Designing a minibinder against a helix-turn-helix DNA binding domain protein

A lysine on one of the target's strands was the most distinctive residue of the site, offering both a charged tip for polar partners and a long hydrocarbon stem for nonpolar ones. Around it lay valine, leucine and phenylalanine side chains, with loops on the flanks. The target was a helix-turn-helix DNA binding domain protein, and the sequence used may represent just one domain of it.

Target sequence: MLGAGQGPSFANMSDSIGYVYVQVADKVEADIRAGRLPVGSRLPNERDMGSQYGVAHGTARRAVQELRDRGLVVTLPNKGTFVVEPPKA

The binder was a 65-residue minibinder built from strands and helices.

Starting sequence: QYNYLAFKVYTPLSEKVIEKFEEKGFEVYYANGRPVVLMRSSGADIPELYEKMRKILLKIIKENQ

A model of the two together, with the target as the first chain:
């Protein structure tokens, strides 16, 4: 079975309990904590995140808001959204 | 051309520290009442660059606070 080289898609994640935007946020948090998304770096914009994760732009925007609420990113107008040091688990 | 590296600061920055950061080419912004310091970045070697710059920024804060 060939796996596509695309990032994960959350459009059909029926085995996860909860909203799709939470599932996207959980994946991004895991990537931040694993160092796959380095502290200080800029995330893709919400449109590109939607394409990357296979979700609508509004879902990606909601996921970014969730990440802000978790203290994992900060958004600076006209500069983007940046990974910050995660709070201790 | 818009690669940046961001440092969230967990203490207030005095006017003197902000002036020093701007003299050195850093940009200072605020998000939710906390300072965020930006610098331009090539996007390479981010973990190493982040740690190096974090130490430099902390030294500037200590010396000018």
């Amino acid at each position: 079975m060939l796996g596509a080289g695309q990032g994960p898609s959350f459009a059909n994640m029926s085995d996860s309990i909860g909203y799709v935007y939470v599932q996207v946020a959980d994946k991004v948090e895991a990537d931040i904590r694993a160092g796959r998304l380095p502290v200080g770096s800029r995330l893709p914009n919400e449109r590109d995140m939607g394409s990357q994760y296979g979700v609508a732009h509004g879902t990606a925007r909601r996921a970014v808001q969730e990440l802000r609420d978790r203290g994992l990113v900060v958004t600076l107008p006209n500069k983007g959204t940046f990974v910050v040091e995660p709070p201790k688990a | 051309q818009y690669n940046y590296l961001a440092f969230k600061v967990y203490t207030p920055l005095s006017e003197k520290v902000i002036e020093k950061f701007e003299e050195k080419g850093f940009e200072v912004y605020y998000a939710n009442g906390r300072p965020v310091v930006l610098m331009r970045s090539s996007g390479a070697d981010i973990p190493e660059l982040y740690e190096k710059m974090r130490k430099i920024l902390l030294k500037i804060i200590k010396e000018n606070q």

Every structure and outcome described here reflects how a structure prediction model saw the interface, and none was measured in a laboratory.

In the starting model, that lysine, target Lys79, formed a salt bridge with binder Glu27 and a hydrogen bond with binder Tyr4. Binder Tyr29 and Leu38 lay against it and against target Leu76, while binder Tyr4, Ala6 and Leu38 touched target Phe82. Binder Lys8, Ala31 and Val36 gathered around target Val74. Along one target loop, Pro38 met binder Ile46, Val39 and Gly40 met binder Tyr50, and Gly40 also shared a backbone hydrogen bond with binder Ala6.

Each trial introduced one or more mutations into the best binder so far, called the baseline, and was judged against it. The starting design was the first baseline.

Trial 1 made the mutation L38V, which was predicted to be highly unfavorable for binding. Leu38, on the binder's third strand, had rested against target Leu76, Lys79 and Phe82, but with valine there the binder could not be placed on the target with confidence. Valine suits strands and is still hydrophobic, yet it is one carbon shorter and branches nearer the backbone, so it probably could not reach across these residues. Leucine was kept.

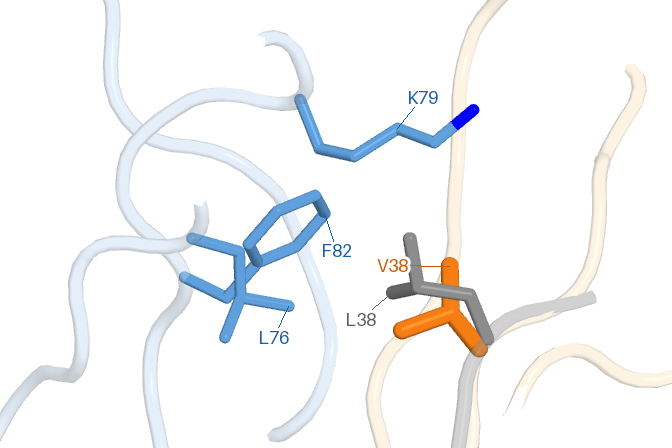
The L38V mutation, with the old side chain in gray, the new one in orange, and target Leu76, Lys79 and Phe82 in blue. Each close-up shows one of several predicted models, with close polar atoms joined by dashes; the description keeps to bonds found in a majority of the models.

In trial 2, with A31G, predicted binding to the target dropped. Ala31, on the binder's second strand, had set its methyl group against target Val74, whereas glycine only grazed Val74 and Leu76. Even a methyl group can be a useful piece of a hydrophobic surface. Its loss was a likely cause, perhaps together with the flexibility that glycine brings to a strand. The baseline did not change.

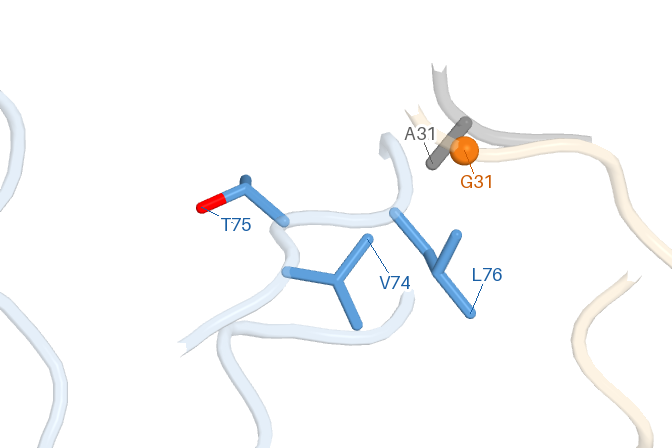
The A31G mutation beside target Val74, Thr75 and Leu76.

Trial 3 introduced L38Y, and modelled binding was worse than that of the baseline. Where leucine had fitted against target Leu76, Lys79 and Phe82, the tyrosine variant had no reliable bound arrangement. A rigid ring tipped with a hydroxyl may have been too bulky for the space, although no trustworthy new contacts were available to confirm this. The mutation was discarded.

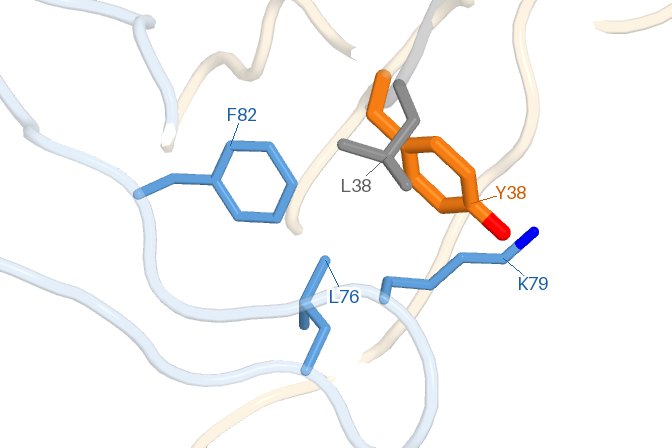
The L38Y variant laid onto the earlier design's pose, with target Leu76, Lys79 and Phe82.

Trial 4 tested E27W, for which the model reported impaired binding. Glu27, on the binder's second strand, had paired its negative charge with target Lys79. Tryptophan cannot form that salt bridge, and despite its large surface it found no lasting contact with the target. The binder seemed to have given up a useful interaction for nothing in return, and glutamate stayed.

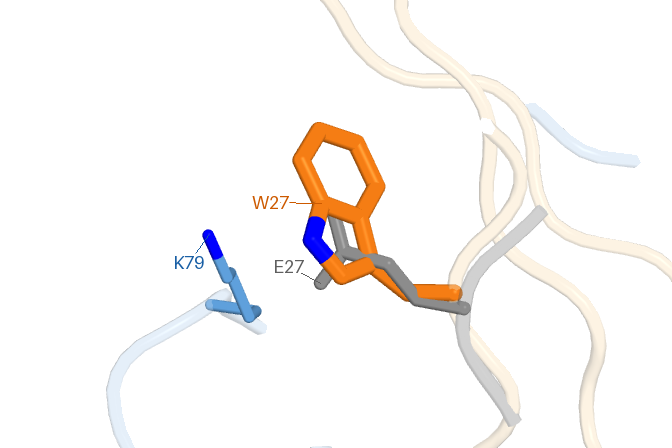
The E27W mutation near target Lys79.

In trial 5, Y50V probably left the binder holding the target far less tightly, according to the prediction. Tyr50 extended from the binder's second helix to cover target Val39 and Gly40, and with valine in its place the model found no convincing complex. Glycine leaves the backbone of a loop exposed, which makes a good resting place for a flat aromatic ring. Valine was presumably too short to cover it, and it is also a poor helix former. It was not adopted.

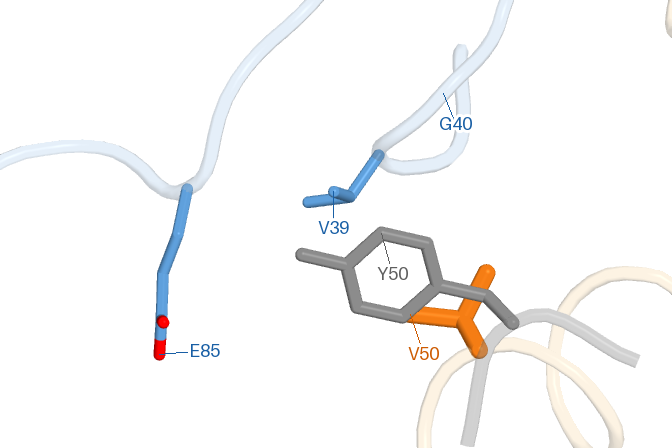
The Y50V mutation with target Val39, Gly40 and Glu85.

Trial 6 introduced Y10K and Y50L together, and the computed verdict for binding was severe impairment. Binder Tyr10, in a loop, had only brushed target Glu85, while Tyr50 had lain on target Val39 and Gly40. The double mutant's position on the target was uncertain. The preceding trial made loss of the ring at position 50 the natural suspect, but neither of these mutations was tested alone, so the blame could not be assigned. Both were dropped.

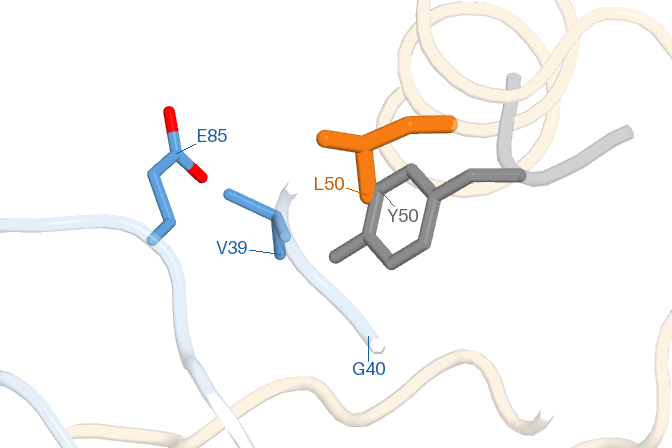
The Y50L mutation with target Val39, Gly40 and Glu85.

Trial 7 made E27A, which was predicted to be unfavorable for binding. The salt bridge to target Lys79 disappeared, and alanine made no consistent contact of its own. A small side chain and a very large one had now both fallen short at binder position 27, which pointed to the missing negative charge as the shared cause. The starting design remained the baseline.

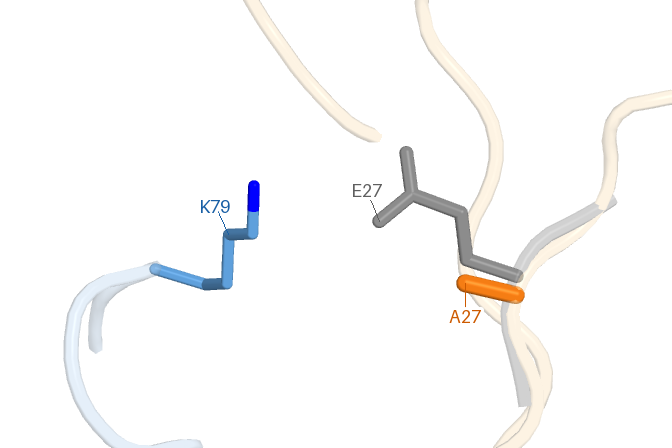
The E27A mutation near target Lys79.

In trial 8, given K8L and R54K together, predicted binding rose. On the binder's first strand, Leu8 touched target Val74 and Val84 just as lysine had, but it offered these nonpolar residues an uncharged, wholly hydrophobic partner. On the second helix, Arg54 had lacked a stable target contact, whereas Lys54 formed a salt bridge with target Glu85. Binder Tyr50 also gained a hydrogen bond and a packing contact with Glu85, although binder Glu51 now sat near that same negative charge, a possible source of repulsion.

The better hydrophobic match, the new polar contacts or both could have produced the gain, and the trial did not separate them. Both mutations were carried forward into the new baseline.

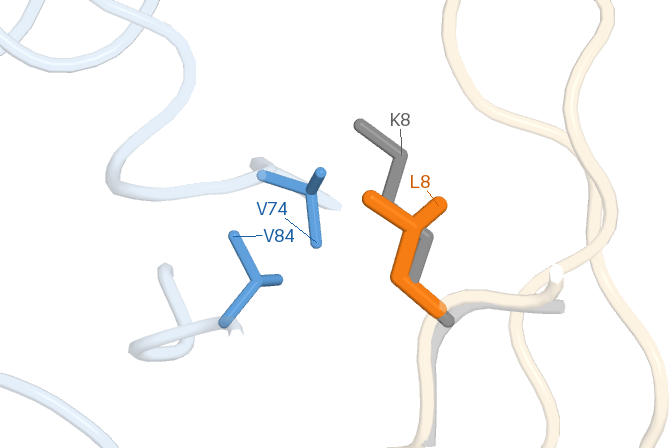
The K8L mutation beside target Val74 and Val84.

Trial 9 combined N3L with L38F, and computed binding was far worse than that of the new baseline. Binder Asn3, in a loop, had made only glancing contact with target Arg42, while Leu38 in this baseline leaned on target Leu76 and Lys79. The variant could not be docked with any certainty. A poor fit of the phenylalanine ring would agree with the earlier tyrosine result, but a contribution from N3L could not be excluded. Neither was retained.

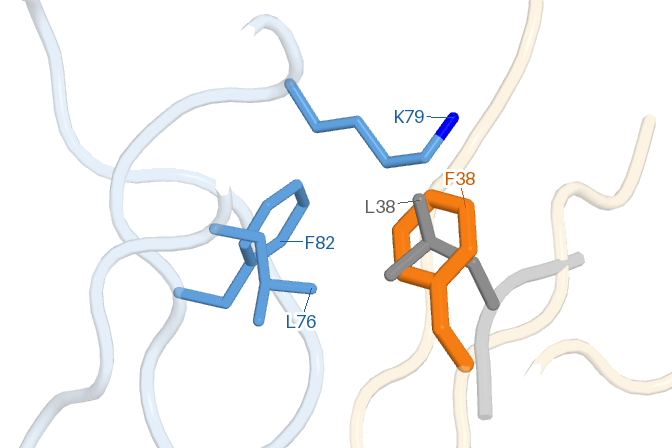
The L38F mutation with target Leu76, Lys79 and Phe82.

Trial 10 tested K16E, and the model indicated essentially unaltered binding. Position 16 lay on the binder's first helix, where neither lysine nor glutamate engaged the target in a sustained way. Elsewhere, binder Leu8 lost its contact with target Val74, at no evident cost. The charge reversal was probably tolerated because it lay away from the interface, but it brought no advantage and the baseline kept Lys16.

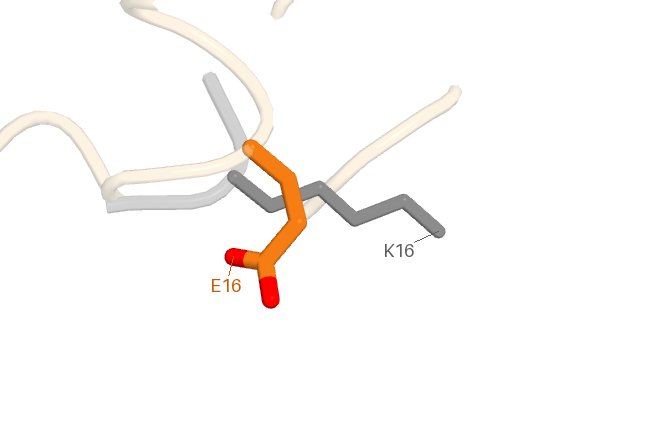
The K16E mutation, with no target residue close enough to be drawn.

Trial 11 returned to L38Y, now in the binder carrying Leu8 and Lys54, and the mutation was expected to leave it binding less tightly. Tyr38 touched target Leu76 and Lys79 as leucine had, but the binder shifted on the target. New contacts joined binder Tyr4, Leu8 and Tyr29 to target Leu76, Gly71 and Pro77, respectively. In exchange, binder Tyr4 lost its hydrogen bond to target Lys79, binder Leu5 left target Gly40, and the backbone hydrogen bond between binder Ala6 and Gly40 broke.

The larger ring appeared to make room for itself by displacing the binder. A mutation can thus keep its own partners while disturbing interactions elsewhere. Leu38 again stayed.

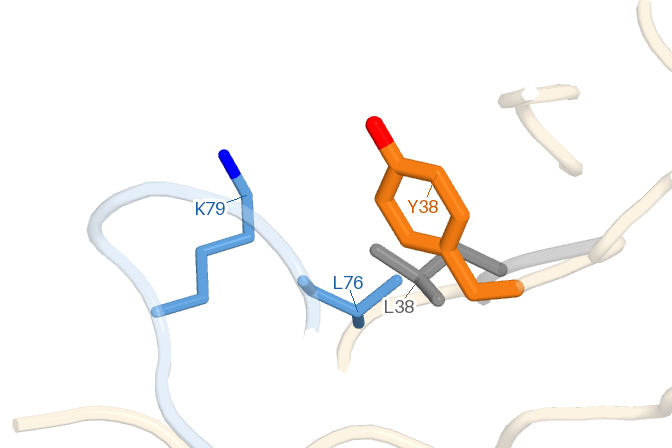
The L38Y mutation with target Leu76 and Lys79, the old binder laid onto the new pose.

When trial 12 introduced N3E and Y50G, the predicted verdict was a large impairment of binding. Binder Asn3 had scarcely reached target Arg42, whereas Tyr50 by now lay against target Val39, Gly40 and Glu85 and was hydrogen bonded to the last of these. Glutamate at position 3 might in principle have attracted the arginine, but no dependable complex emerged. Glycine removed the whole tyrosine side chain and may have loosened the helix. That was the likelier explanation, though the pairing left it unproven, and both mutations were set aside.

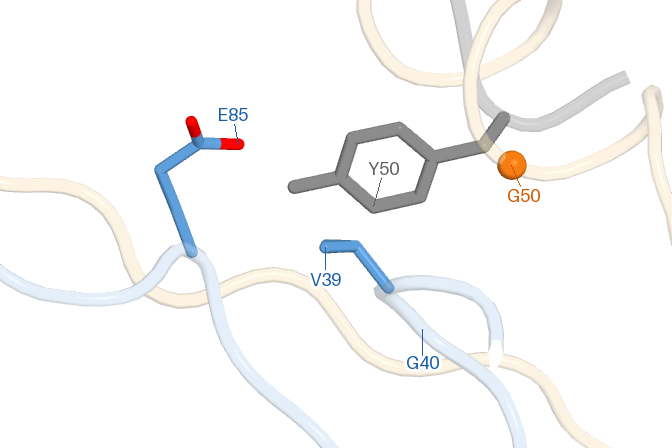
The Y50G mutation with target Val39, Gly40 and Glu85.

Trial 13 made A6F, which was computed to be strongly unfavorable for binding. Ala6, on the binder's first strand, had tucked against target Phe82 while its backbone bonded to that of target Gly40. With phenylalanine, the model no longer settled on a binding position. A hydrogen bond between backbones requires the chains to approach closely, so there was probably room for a methyl group but not for a ring. Alanine was kept.

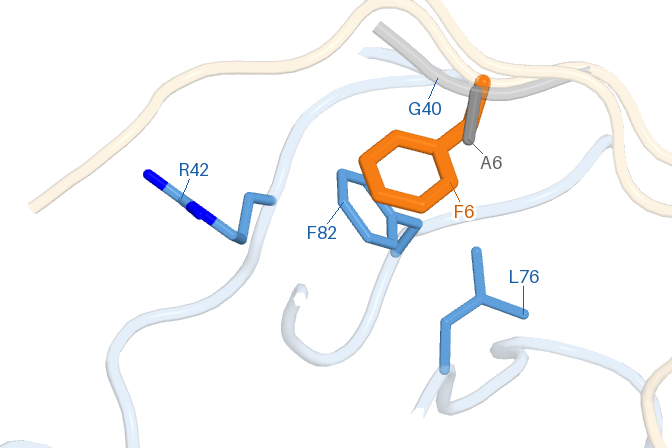
The A6F variant laid onto the earlier design's pose, with target Gly40, Arg42, Leu76 and Phe82.

In trial 14, with L38H, modelled binding dropped sharply. Leucine's contacts with target Leu76 and Lys79 gave way to a complex too uncertain to interpret. Histidine is flat and polar, a doubtful partner for a leucine and the stem of a lysine. Taken with the valine and tyrosine results, this suggested that binder position 38 needed leucine's particular combination of reach, shape and hydrophobicity. The baseline stood.

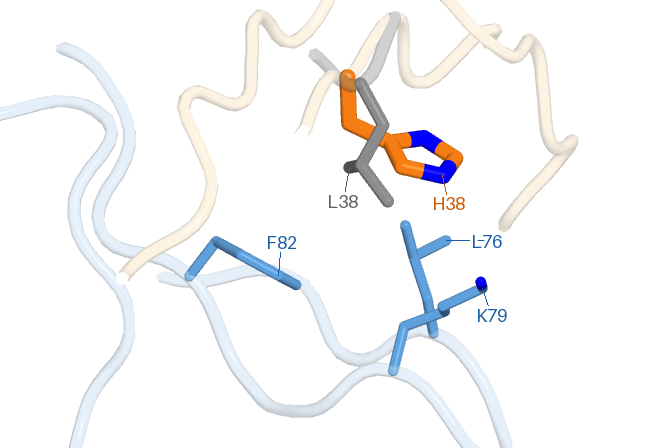
The L38H variant laid onto the earlier design's pose, with target Leu76, Lys79 and Phe82.

Trial 15 introduced L57V, and predicted binding was far better than that of the baseline. Neither leucine nor valine at this position on the binder's second helix made a persistent contact with the target. The one change noted at the interface was that binder Glu51 no longer sat close to target Glu85. A smaller side chain may have let the helix settle differently and eased that repulsion, but the contacts did not fully explain so large a gain. Val57 joined Leu8 and Lys54 in the baseline.

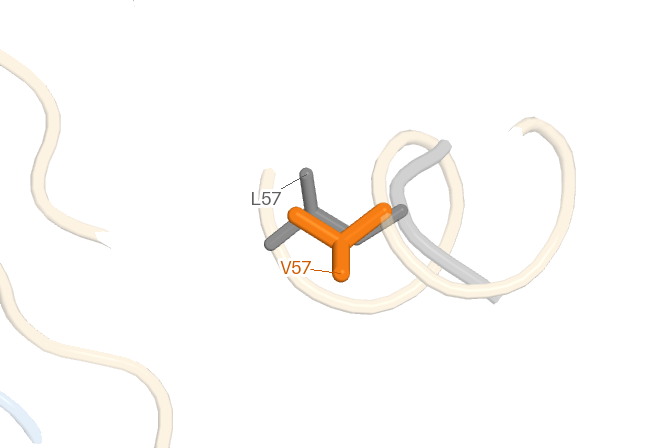
The L57V mutation, with no target residue near enough to be shown.

Trial 16 tested R40P, for which the model gave about the same binding. Position 40, on the binder's third strand, had no regular target partner before or after the change, although binder Leu38 regained its contact with target Phe82. Proline often disrupts strands because it restricts the backbone and lacks an amide hydrogen, yet here it appeared to be tolerated. With no clear gain, it was not carried forward.

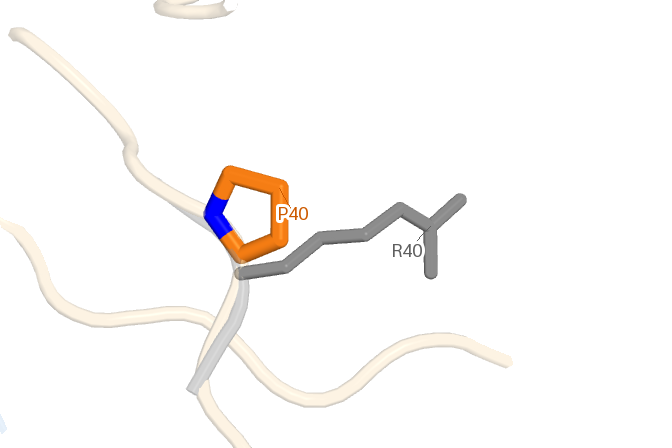
The R40P mutation, with no target residue close enough to be drawn.

The best design overall was the one from trial 15, carrying K8L, R54K and L57V. It was predicted to bind far better than the starting design, and its interface was modelled with confidence.

Final sequence: QYNYLAFLVYTPLSEKVIEKFEEKGFEVYYANGRPVVLMRSSGADIPELYEKMKKIVLKIIKENQ

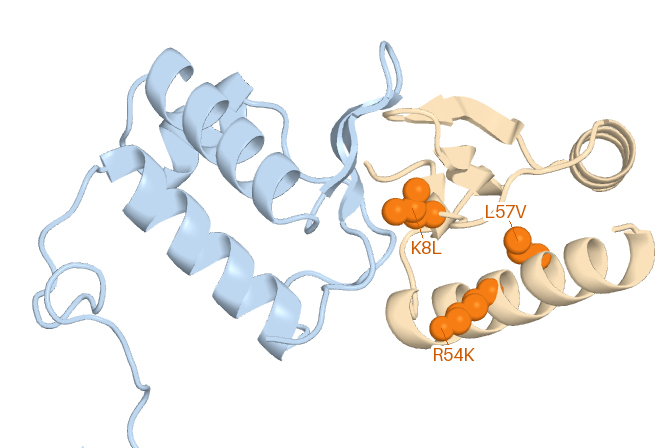
The whole final complex, with the target in pale blue, the binder in pale orange and the side chains that differ from the start as orange spheres.

The predictions favored a binder that covered the target's strands with closely fitted nonpolar side chains. That meant leucine at binder position 38 against target Leu76 and Lys79, alanine at 31 against target Val74, and alanine at 6, where the backbone bonded to target Gly40. They also favored tyrosine at 50, lying over target Val39 and Gly40 and reaching Glu85, and a negative charge at 27 for target Lys79. Leucine at 8, facing target Val74 and Val84, and lysine at 54, facing target Glu85, were favored as a pair, while valine at 57 helped without a direct contact. Binder Tyr4, Leu5, Tyr29, Val36 and Ile46 completed the interface, but their preferences went untested.

The changes to avoid, by the same predictions, were a shorter side chain or a ring at binder position 38, bulk at 6, glycine at 31, loss of the charge at 27, and smaller, nonaromatic residues at 50. More tentatively, the models favored keeping the binder's acidic side chains away from target Glu85.